Designing a nanobody against the ATP synthase epsilon chain

Target, the ATP synthase epsilon chain from Hyphomicrobiales: MAELFQFELVSPERQLLSAHVAEVVVPGVEGEFGVLKDHSPLVSTINPGILKVRNDDGGWVEYFVRGGFAEISSGVLSVLAEQAVPVTEISAEQLDLAIRNAEEDLADAKDDNAKQKAEMTLSQLRDVAEALKSA

Starting nanobody, numbered sequentially along the chain: EVQLVESGGGLVQAGGFLRLSCELRGSTLSAYAMAWFRQAPGKEREFVAGMGIFTEYAEFVKGRFTISRDNAKSTVYLQMSSLKPEDTAIYFCARSDRVFGFGRVESMAYWGRGTQVTVSS

Here is the predicted structure of the unmutated complex.
Amino acid sequence: MAELFQFELVSPERQLLSAHVAEVVVPGVEGEFGVLKDHSPLVSTINPGILKVRNDDGGWVEYFVRGGFAEISSGVLSVLAEQAVPVTEISAEQLDLAIRNAEEDLADAKDDNAKQKAEMTLSQLRDVAEALKSA
Amino acid sequence: EVQLVESGGGLVQAGGFLRLSCELRGSTLSAYAMAWFRQAPGKEREFVAGMGIFTEYAEFVKGRFTISRDNAKSTVYLQMSSLKPEDTAIYFCARSDRVFGFGRVESMAYWGRGTQVTVSS
Repeated sequence: MAELFQFELVSPERQLLSAHVAEVVVPGVEGEFGVLKDHSPLVSTINPGILKVRNDDGGWVEYFVRGGFAEISSGVLSVLAEQAVPVTEISAEQLDLAIRNAEEDLADAKDDNAKQKAEMTLSQLRDVAEALKSA
Repeated sequence: EVQLVESGGGLVQAGGFLRLSCELRGSTLSAYAMAWFRQAPGKEREFVAGMGIFTEYAEFVKGRFTISRDNAKSTVYLQMSSLKPEDTAIYFCARSDRVFGFGRVESMAYWGRGTQVTVSS
């Protein structure tokens, strides 16, 4: 029996999701973190990457997000993204270009923080792109 | 060689609508970020709308314009509604080699020659 909590994903353009969900994996600035029911309050900025949502039937829905922050308060997870789009709306060719751009960012990184951010983004994008090629 | 060909401009009354088209020749459209910019006489070229993995609009657009694409036709569109005299400008289509950062003139790799939009009061 899945325990559910309220999740909101919003960008300036639209509300992408408002639902009770079982789990959300957030691409936080210090790494991915999972949110389940009764997670402690937090605020985290988010890296460009993949936000994953597990619904009550165990299925996953994925969003490519860039910028903004995640907040857990009063049992609600809110992600206020500067940009967000369902992964199903992204072509494999666009993901391949995003990977190339992340590789360029990694090569151009001038400090360890920029390098770590580029490496995390690149890893997430490669995973999504491989999954789409298998579909 | 990559070429961008805009069309659909013209004269329209305030409150009217136009649909601009931009055909990309010499490359596939599907991977690249595409953007519309505009330039009024005596002003700098400014971002209007862009579409790649994400879609962005300039603040002044605020729901009046919609960018879209048809990858099979290698064409990007700008649907313009509620047009104002202030929207009078040459509208340019542009393509970036990146998926982000298409809101700046410096980020565009290729440009069309533009199509004139004139909105009468």

All structures and binding changes here are computed predictions, not measurements.

1. The predicted outcome of I53N+F100G is a large loss of binding. In the starting design, our first baseline, Ile53 in CDR2 rests against target Phe64, Ile90 and Gln94, while Phe100 in CDR3 meets target Phe64 and Arg66. The variant has no reliable pose. Removing hydrophobic cover from Phe64 is a plausible cause, though neither swap is tested alone.

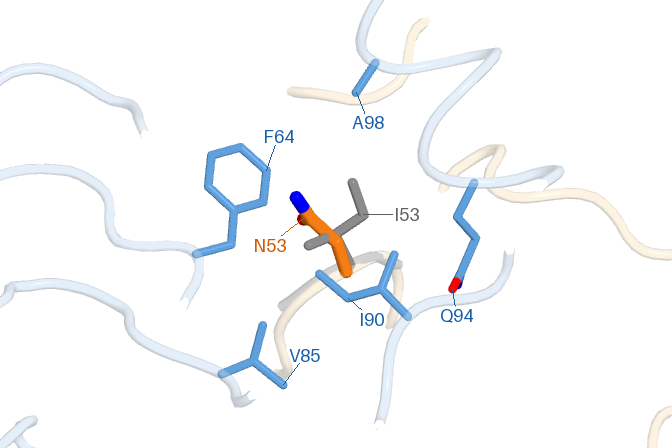
I53N laid onto the baseline pose, with the old side chain gray, the new one orange, and target residues including Phe64, Ile90 and Gln94 blue. In every panel, a dashed line is a polar contact in that particular model; the description keeps to bonds found in a majority of the models.

2. In silico, the A31K variant's affinity is on par with the baseline. This CDR1 position lies against target Glu93 as either alanine or lysine. The new positive charge forms no salt bridge there, and binder Glu56 loses its bridge to target Arg66. Ala31 stays.

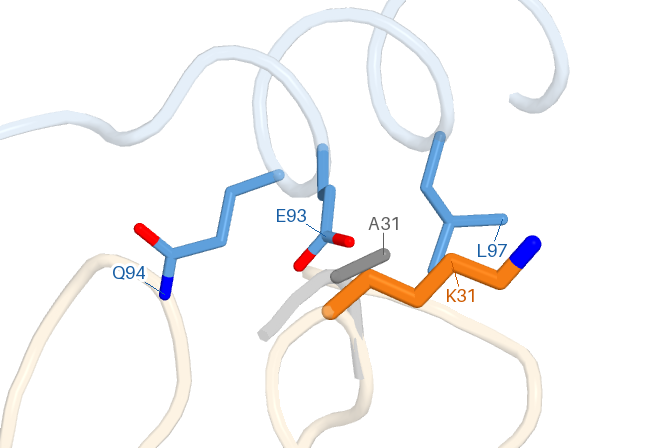
A31K beside target Glu93, Gln94 and Leu97.

3. The computed binding call for Y32V+V99L is a large loss. Binder Tyr32 and Val99 both touch Leu97 on a target helix; Val99 also meets target Ala98 and hydrogen-bonds through its backbone to Asn101. The variant cannot be placed with confidence. Shrinking one side chain while enlarging the other may spoil their shared fit around Leu97.

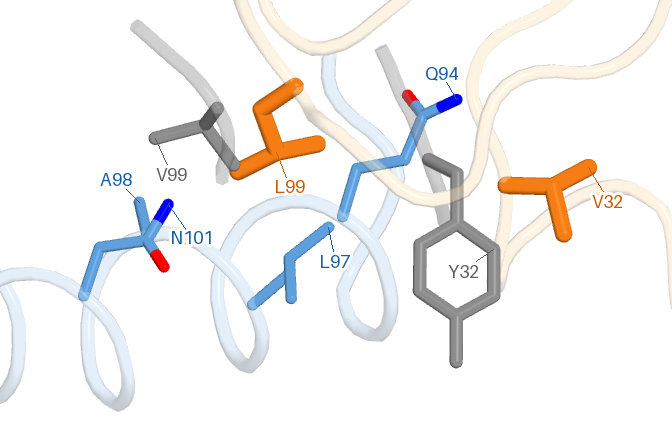
Y32V+V99L with target Gln94, Leu97, Ala98 and Asn101.

4. For this binder, A33G+Y57R is predicted to help binding. Position 33 in CDR1 makes no consistent contact before or after. In CDR2, Arg57 grazes target loop residues Pro12 and Glu13, where tyrosine had no steady partner. Binder Thr55 gains contact with target Glu13, and Phe100 with Ala98 and Asn101, although Glu56 loses its salt bridge. A positive charge near Glu13 may help, but so may a more flexible CDR1. Both swaps enter the baseline.

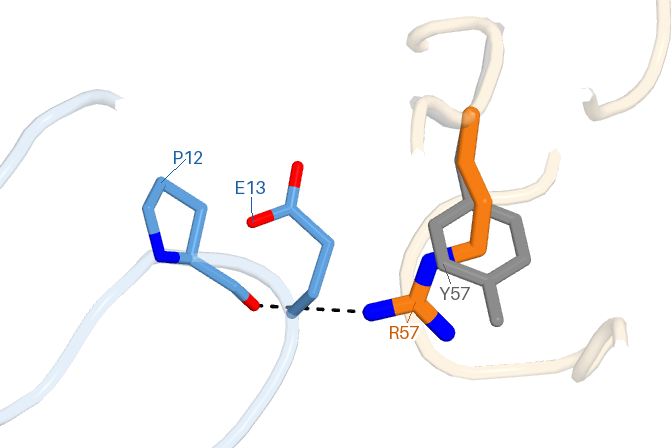
Y57R near target Pro12 and Glu13, with the old binder laid onto the new pose.

5. The T28P+A31S+R57Y+F100L variant is assessed next, and its modelled binding is weaker than the baseline's. Binder Leu100 keeps the contacts with target Ala98 and Asn101 and adds Phe64. However, Pro28 and Ser31 engage target Glu93 less than their predecessors, Tyr32 leaves target Leu97, and Tyr57 gives up the Glu13 loop. These losses may outweigh the new contacts.

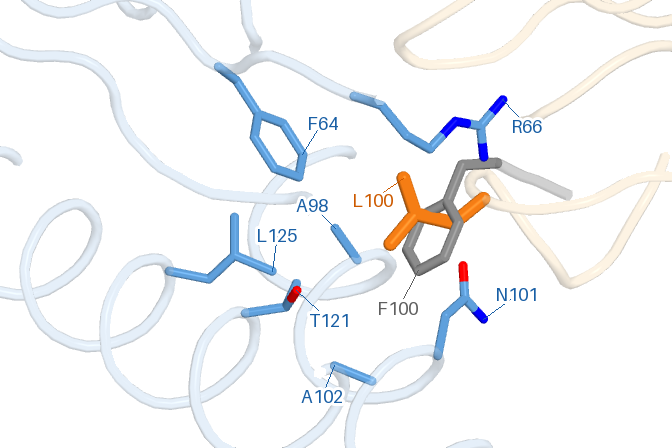
F100L among target residues including Phe64, Ala98 and Asn101.

6. When G52M+R57N is introduced into the baseline, predicted binding declines sharply, and no dependable pose emerges. Binder Gly52 makes a backbone hydrogen bond to target Gln94, a close approach that may leave no room for methionine. Asn57 also removes the positive charge near target Glu13, so either swap could be responsible.

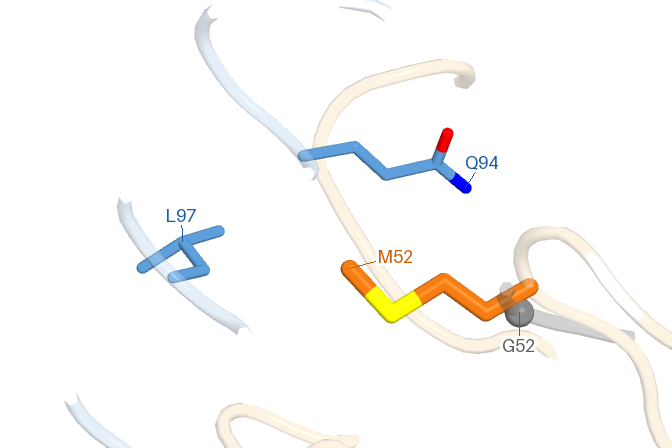
G52M laid onto the baseline pose, near target Gln94 and Leu97.

7. The expected outcome of I53W is a loss of binding. In this baseline, Ile53 leans on target Gln94. Tryptophan hydrogen-bonds to that residue and also reaches target Phe64, Ile90, Leu95 and Leu125. Yet binder Val99 comes off target Leu97 and Ala98, and Arg98 loses its salt bridge to target Glu104. The bulky ring seems to win its contacts at CDR3's expense.

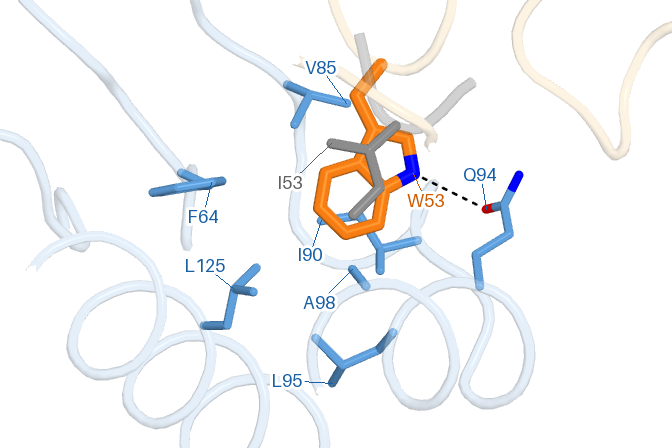
I53W with target residues including Phe64, Gln94, Leu95 and Leu125.

8. In silico, the R98K variant's affinity declines relative to the baseline. Arg98 in CDR3 lies along target Asn101 and forms salt bridges with Glu104 and Asp105. With lysine, the binder adopts a different pose, and the side chain only brushes target Glu89. Charge alone appears insufficient: arginine's broad guanidinium group is probably better at engaging the neighbouring acids.

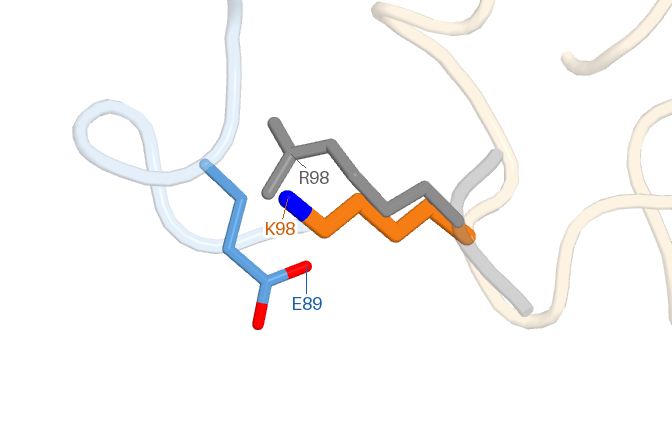
R98K near target Glu89, with the old binder laid onto the new pose.

9. The modelled binding call for R98W is a large loss, with no trustworthy placement on the target. Tryptophan is flat like arginine's tip, but cannot form salt bridges with target Glu104 and Asp105. Together with lysine, it suggests that both charge and shape matter here.

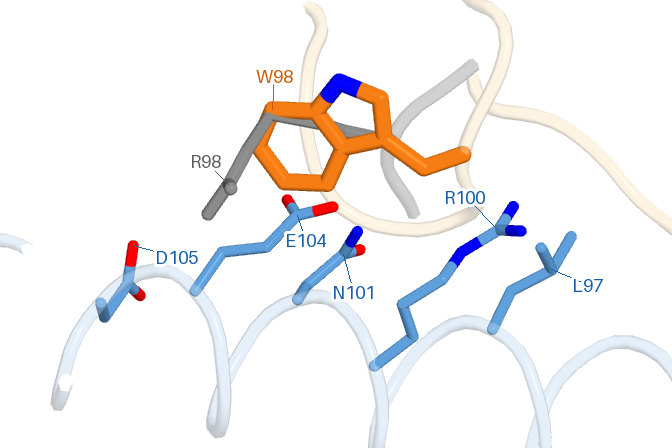
R98W laid onto the baseline pose, near target Asn101, Glu104 and Asp105.

10. For this binder, V99T is expected to help binding. Threonine has nearly valine's shape, and it preserves the packing on target Leu97 and Ala98 and the backbone bond to Asn101. It adds a hydrogen bond to target Gln94, a likely source of the gain. Nearby contacts shift too: binder Ile53 gains target Ala98 and Phe100 gains Thr121, while Phe54 and Glu56 lose contacts along the target strand from Gln83 to Val85. Thr99 joins the baseline.

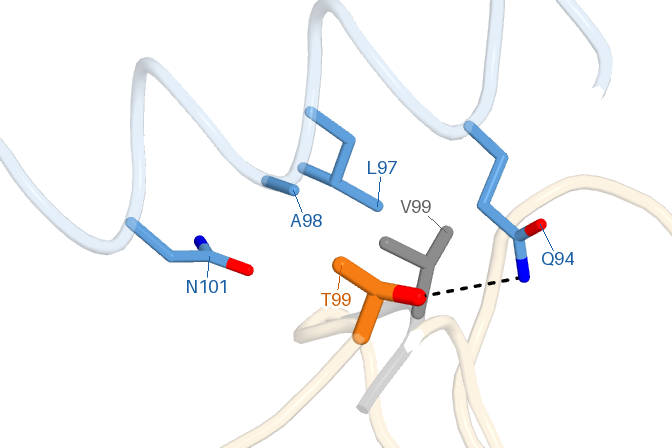
V99T with target Gln94, Leu97, Ala98 and Asn101.

11. Here the variant is A31M+F54Y, and its predicted binding is far weaker than the baseline's. Binder Ala31 now nestles against target Glu93, Gln94 and Leu97, and Phe54 against target Phe64, Arg66 and Thr121. The variant finds no convincing pose. Since position 31 accepted a long lysine earlier, suspicion leans toward tyrosine's added hydroxyl, but the pair cannot settle this.

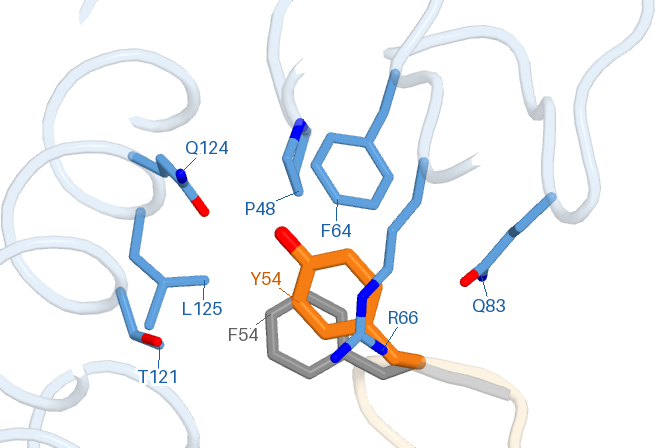
F54Y laid onto the baseline pose, near target Phe64, Arg66 and Thr121.

12. When R57Y+D97N+T99V+F100I is introduced, computed binding declines. Binder Arg57 has by now formed a salt bridge with target Glu13, which tyrosine merely skims. Val99 lacks the hydrogen bond to target Gln94, and Ile100 keeps target Asn101 and Ala102 but drops Ala98 and Thr121. Position 97 stays in light contact with target Leu97. The cost may be spread over several swaps.

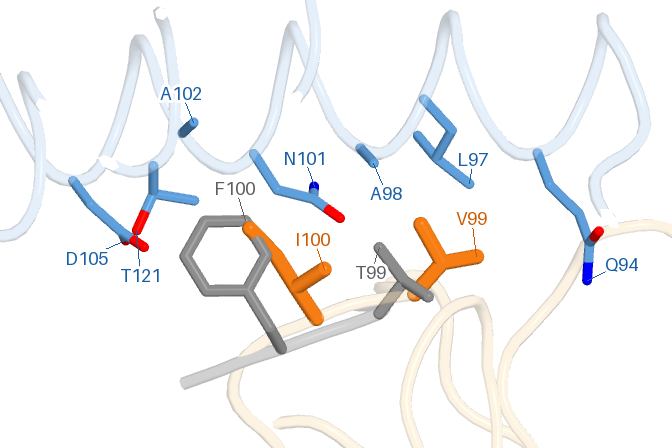
T99V+F100I with target residues including Gln94, Ala98, Asn101 and Thr121.

13. The modelled outcome of I53T+T55L+R98M+F100K is a large loss of binding, with no credible pose. Met98 cannot replace the salt bridges to target Glu104 and Asp105, while Thr53 and Lys100 put polar groups where hydrophobic ones covered target Ala98. Binder Thr55 bonded to target Gln83 through its backbone, so leucine's role is harder to judge.

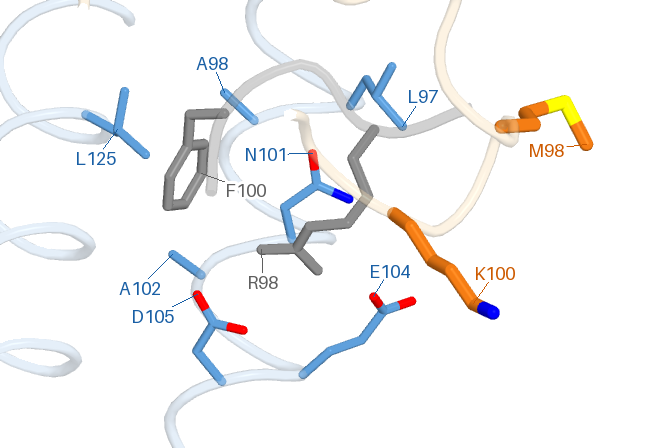
R98M+F100K laid onto the baseline pose, near target Ala98, Asn101, Glu104 and Asp105.

14. In silico, the S30A+G52R+D97N+R98Y variant's affinity falls far below the baseline, and its pose is uncertain. Binder Ser30, Gly52 and Asp97 only graze target Glu93, Gln94 and Leu97, respectively. Losing the Arg98 salt bridges is a likely cause, given the single swaps there, and a bulky residue at 52 may add crowding.

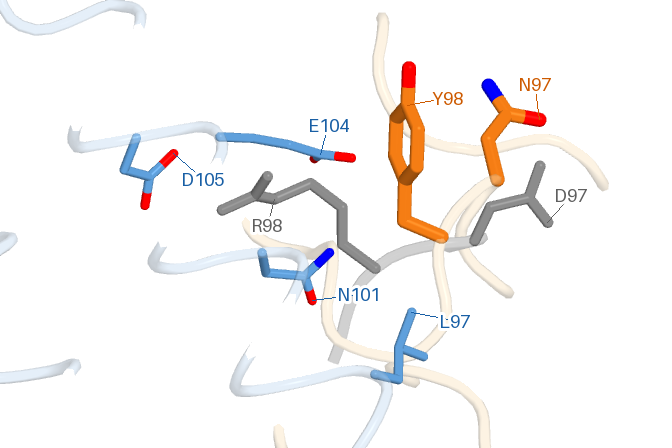
D97N+R98Y laid onto the baseline pose, near target Leu97, Asn101, Glu104 and Asp105.

15. The predicted binding call for S30Y+Y32N is a large loss. In CDR1, Ser30 lightly touches target Glu93, and Tyr32 covers target Leu97. No reliable complex results. Both variants that shrink Tyr32 fare badly, suggesting that its ring matters, though each carries another swap.

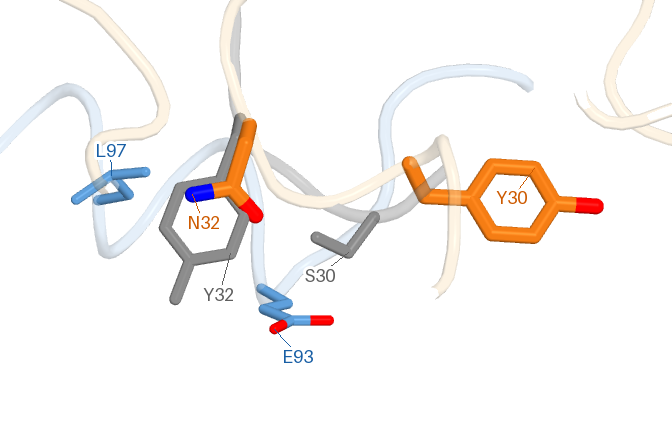
S30Y+Y32N laid onto the baseline pose, near target Glu93 and Leu97.

16. For this binder, T28P+L29V+F100L+M108Q helps predicted binding. Leu100 trades phenylalanine's contacts with target Ala98, Asn101, Ala102 and Thr121 for Leu125. Val29 begins to brush target Gln94, while positions 28 and 108 still lack steady contacts. CDR1 gains backbone hydrogen bonds from Ser30 to target Ser91 and from Tyr32 to target Gln94, and Ile53 returns to target Phe64. These may offset the lost links from Arg98 to target Glu104 and from Thr99 to Gln94. Note that T28P and F100L also appeared in round 5, so the accompanying residues seem to matter. All four swaps enter the baseline.

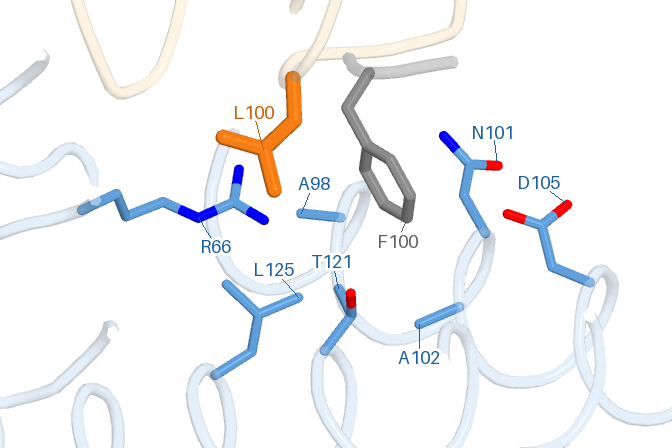
F100L among target residues including Arg66, Ala98, Thr121 and Leu125.

17. When S107D is introduced into the baseline, modelled binding improves. This CDR3 position has no consistent target contact as serine or aspartate, so the contacts do not explain the gain. The swap is kept.

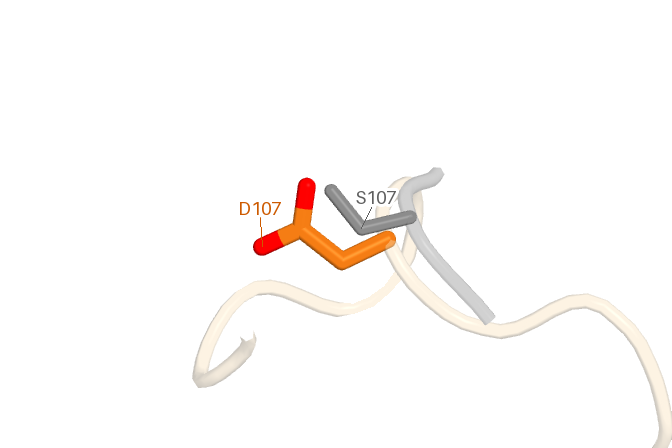
S107D, with no target residue close enough to be drawn.

The best design carries T28P+L29V+A33G+Y57R+V99T+F100L+S107D+M108Q. It has a confidently modelled interface and is predicted to bind far better than the start.

Its sequence: EVQLVESGGGLVQAGGFLRLSCELRGSPVSAYGMAWFRQAPGKEREFVAGMGIFTERAEFVKGRFTISRDNAKSTVYLQMSSLKPEDTAIYFCARSDRTLGFGRVEDQAYWGRGTQVTVSS

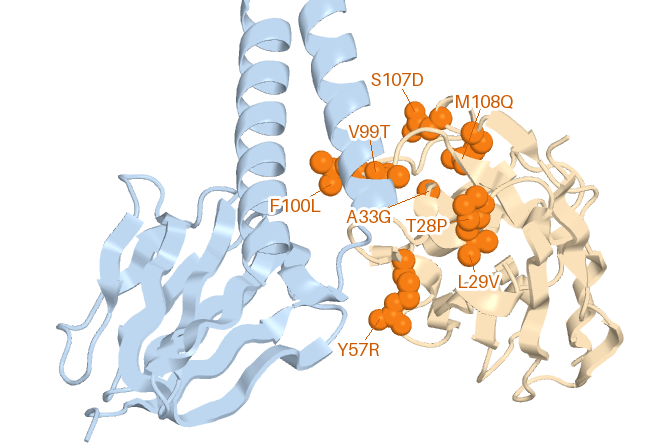
The final complex, with the target pale blue, the binder pale orange, and side chains that differ from the start as orange spheres.

The predictions favor a binder that holds the target helix from Glu93 to Asp105 while covering the strand surface around Phe64. Along the helix, they favor arginine at binder position 98 facing the acids, threonine at 99 beside target Gln94, and tyrosine at 32 over target Leu97. Around target Phe64, Arg66 and Leu125, they favor the hydrophobic binder residues Ile53, Phe54, and leucine or phenylalanine at 100. Binder Arg57 complements target Glu13, and Asp107 helps for reasons unknown. Single swaps argue against replacing Arg98, even with lysine, or enlarging Ile53 to tryptophan. Combined swaps warn, less decisively, against bulk at 52, a smaller residue at 32, tyrosine at 54, and polar side chains at 53 or 100.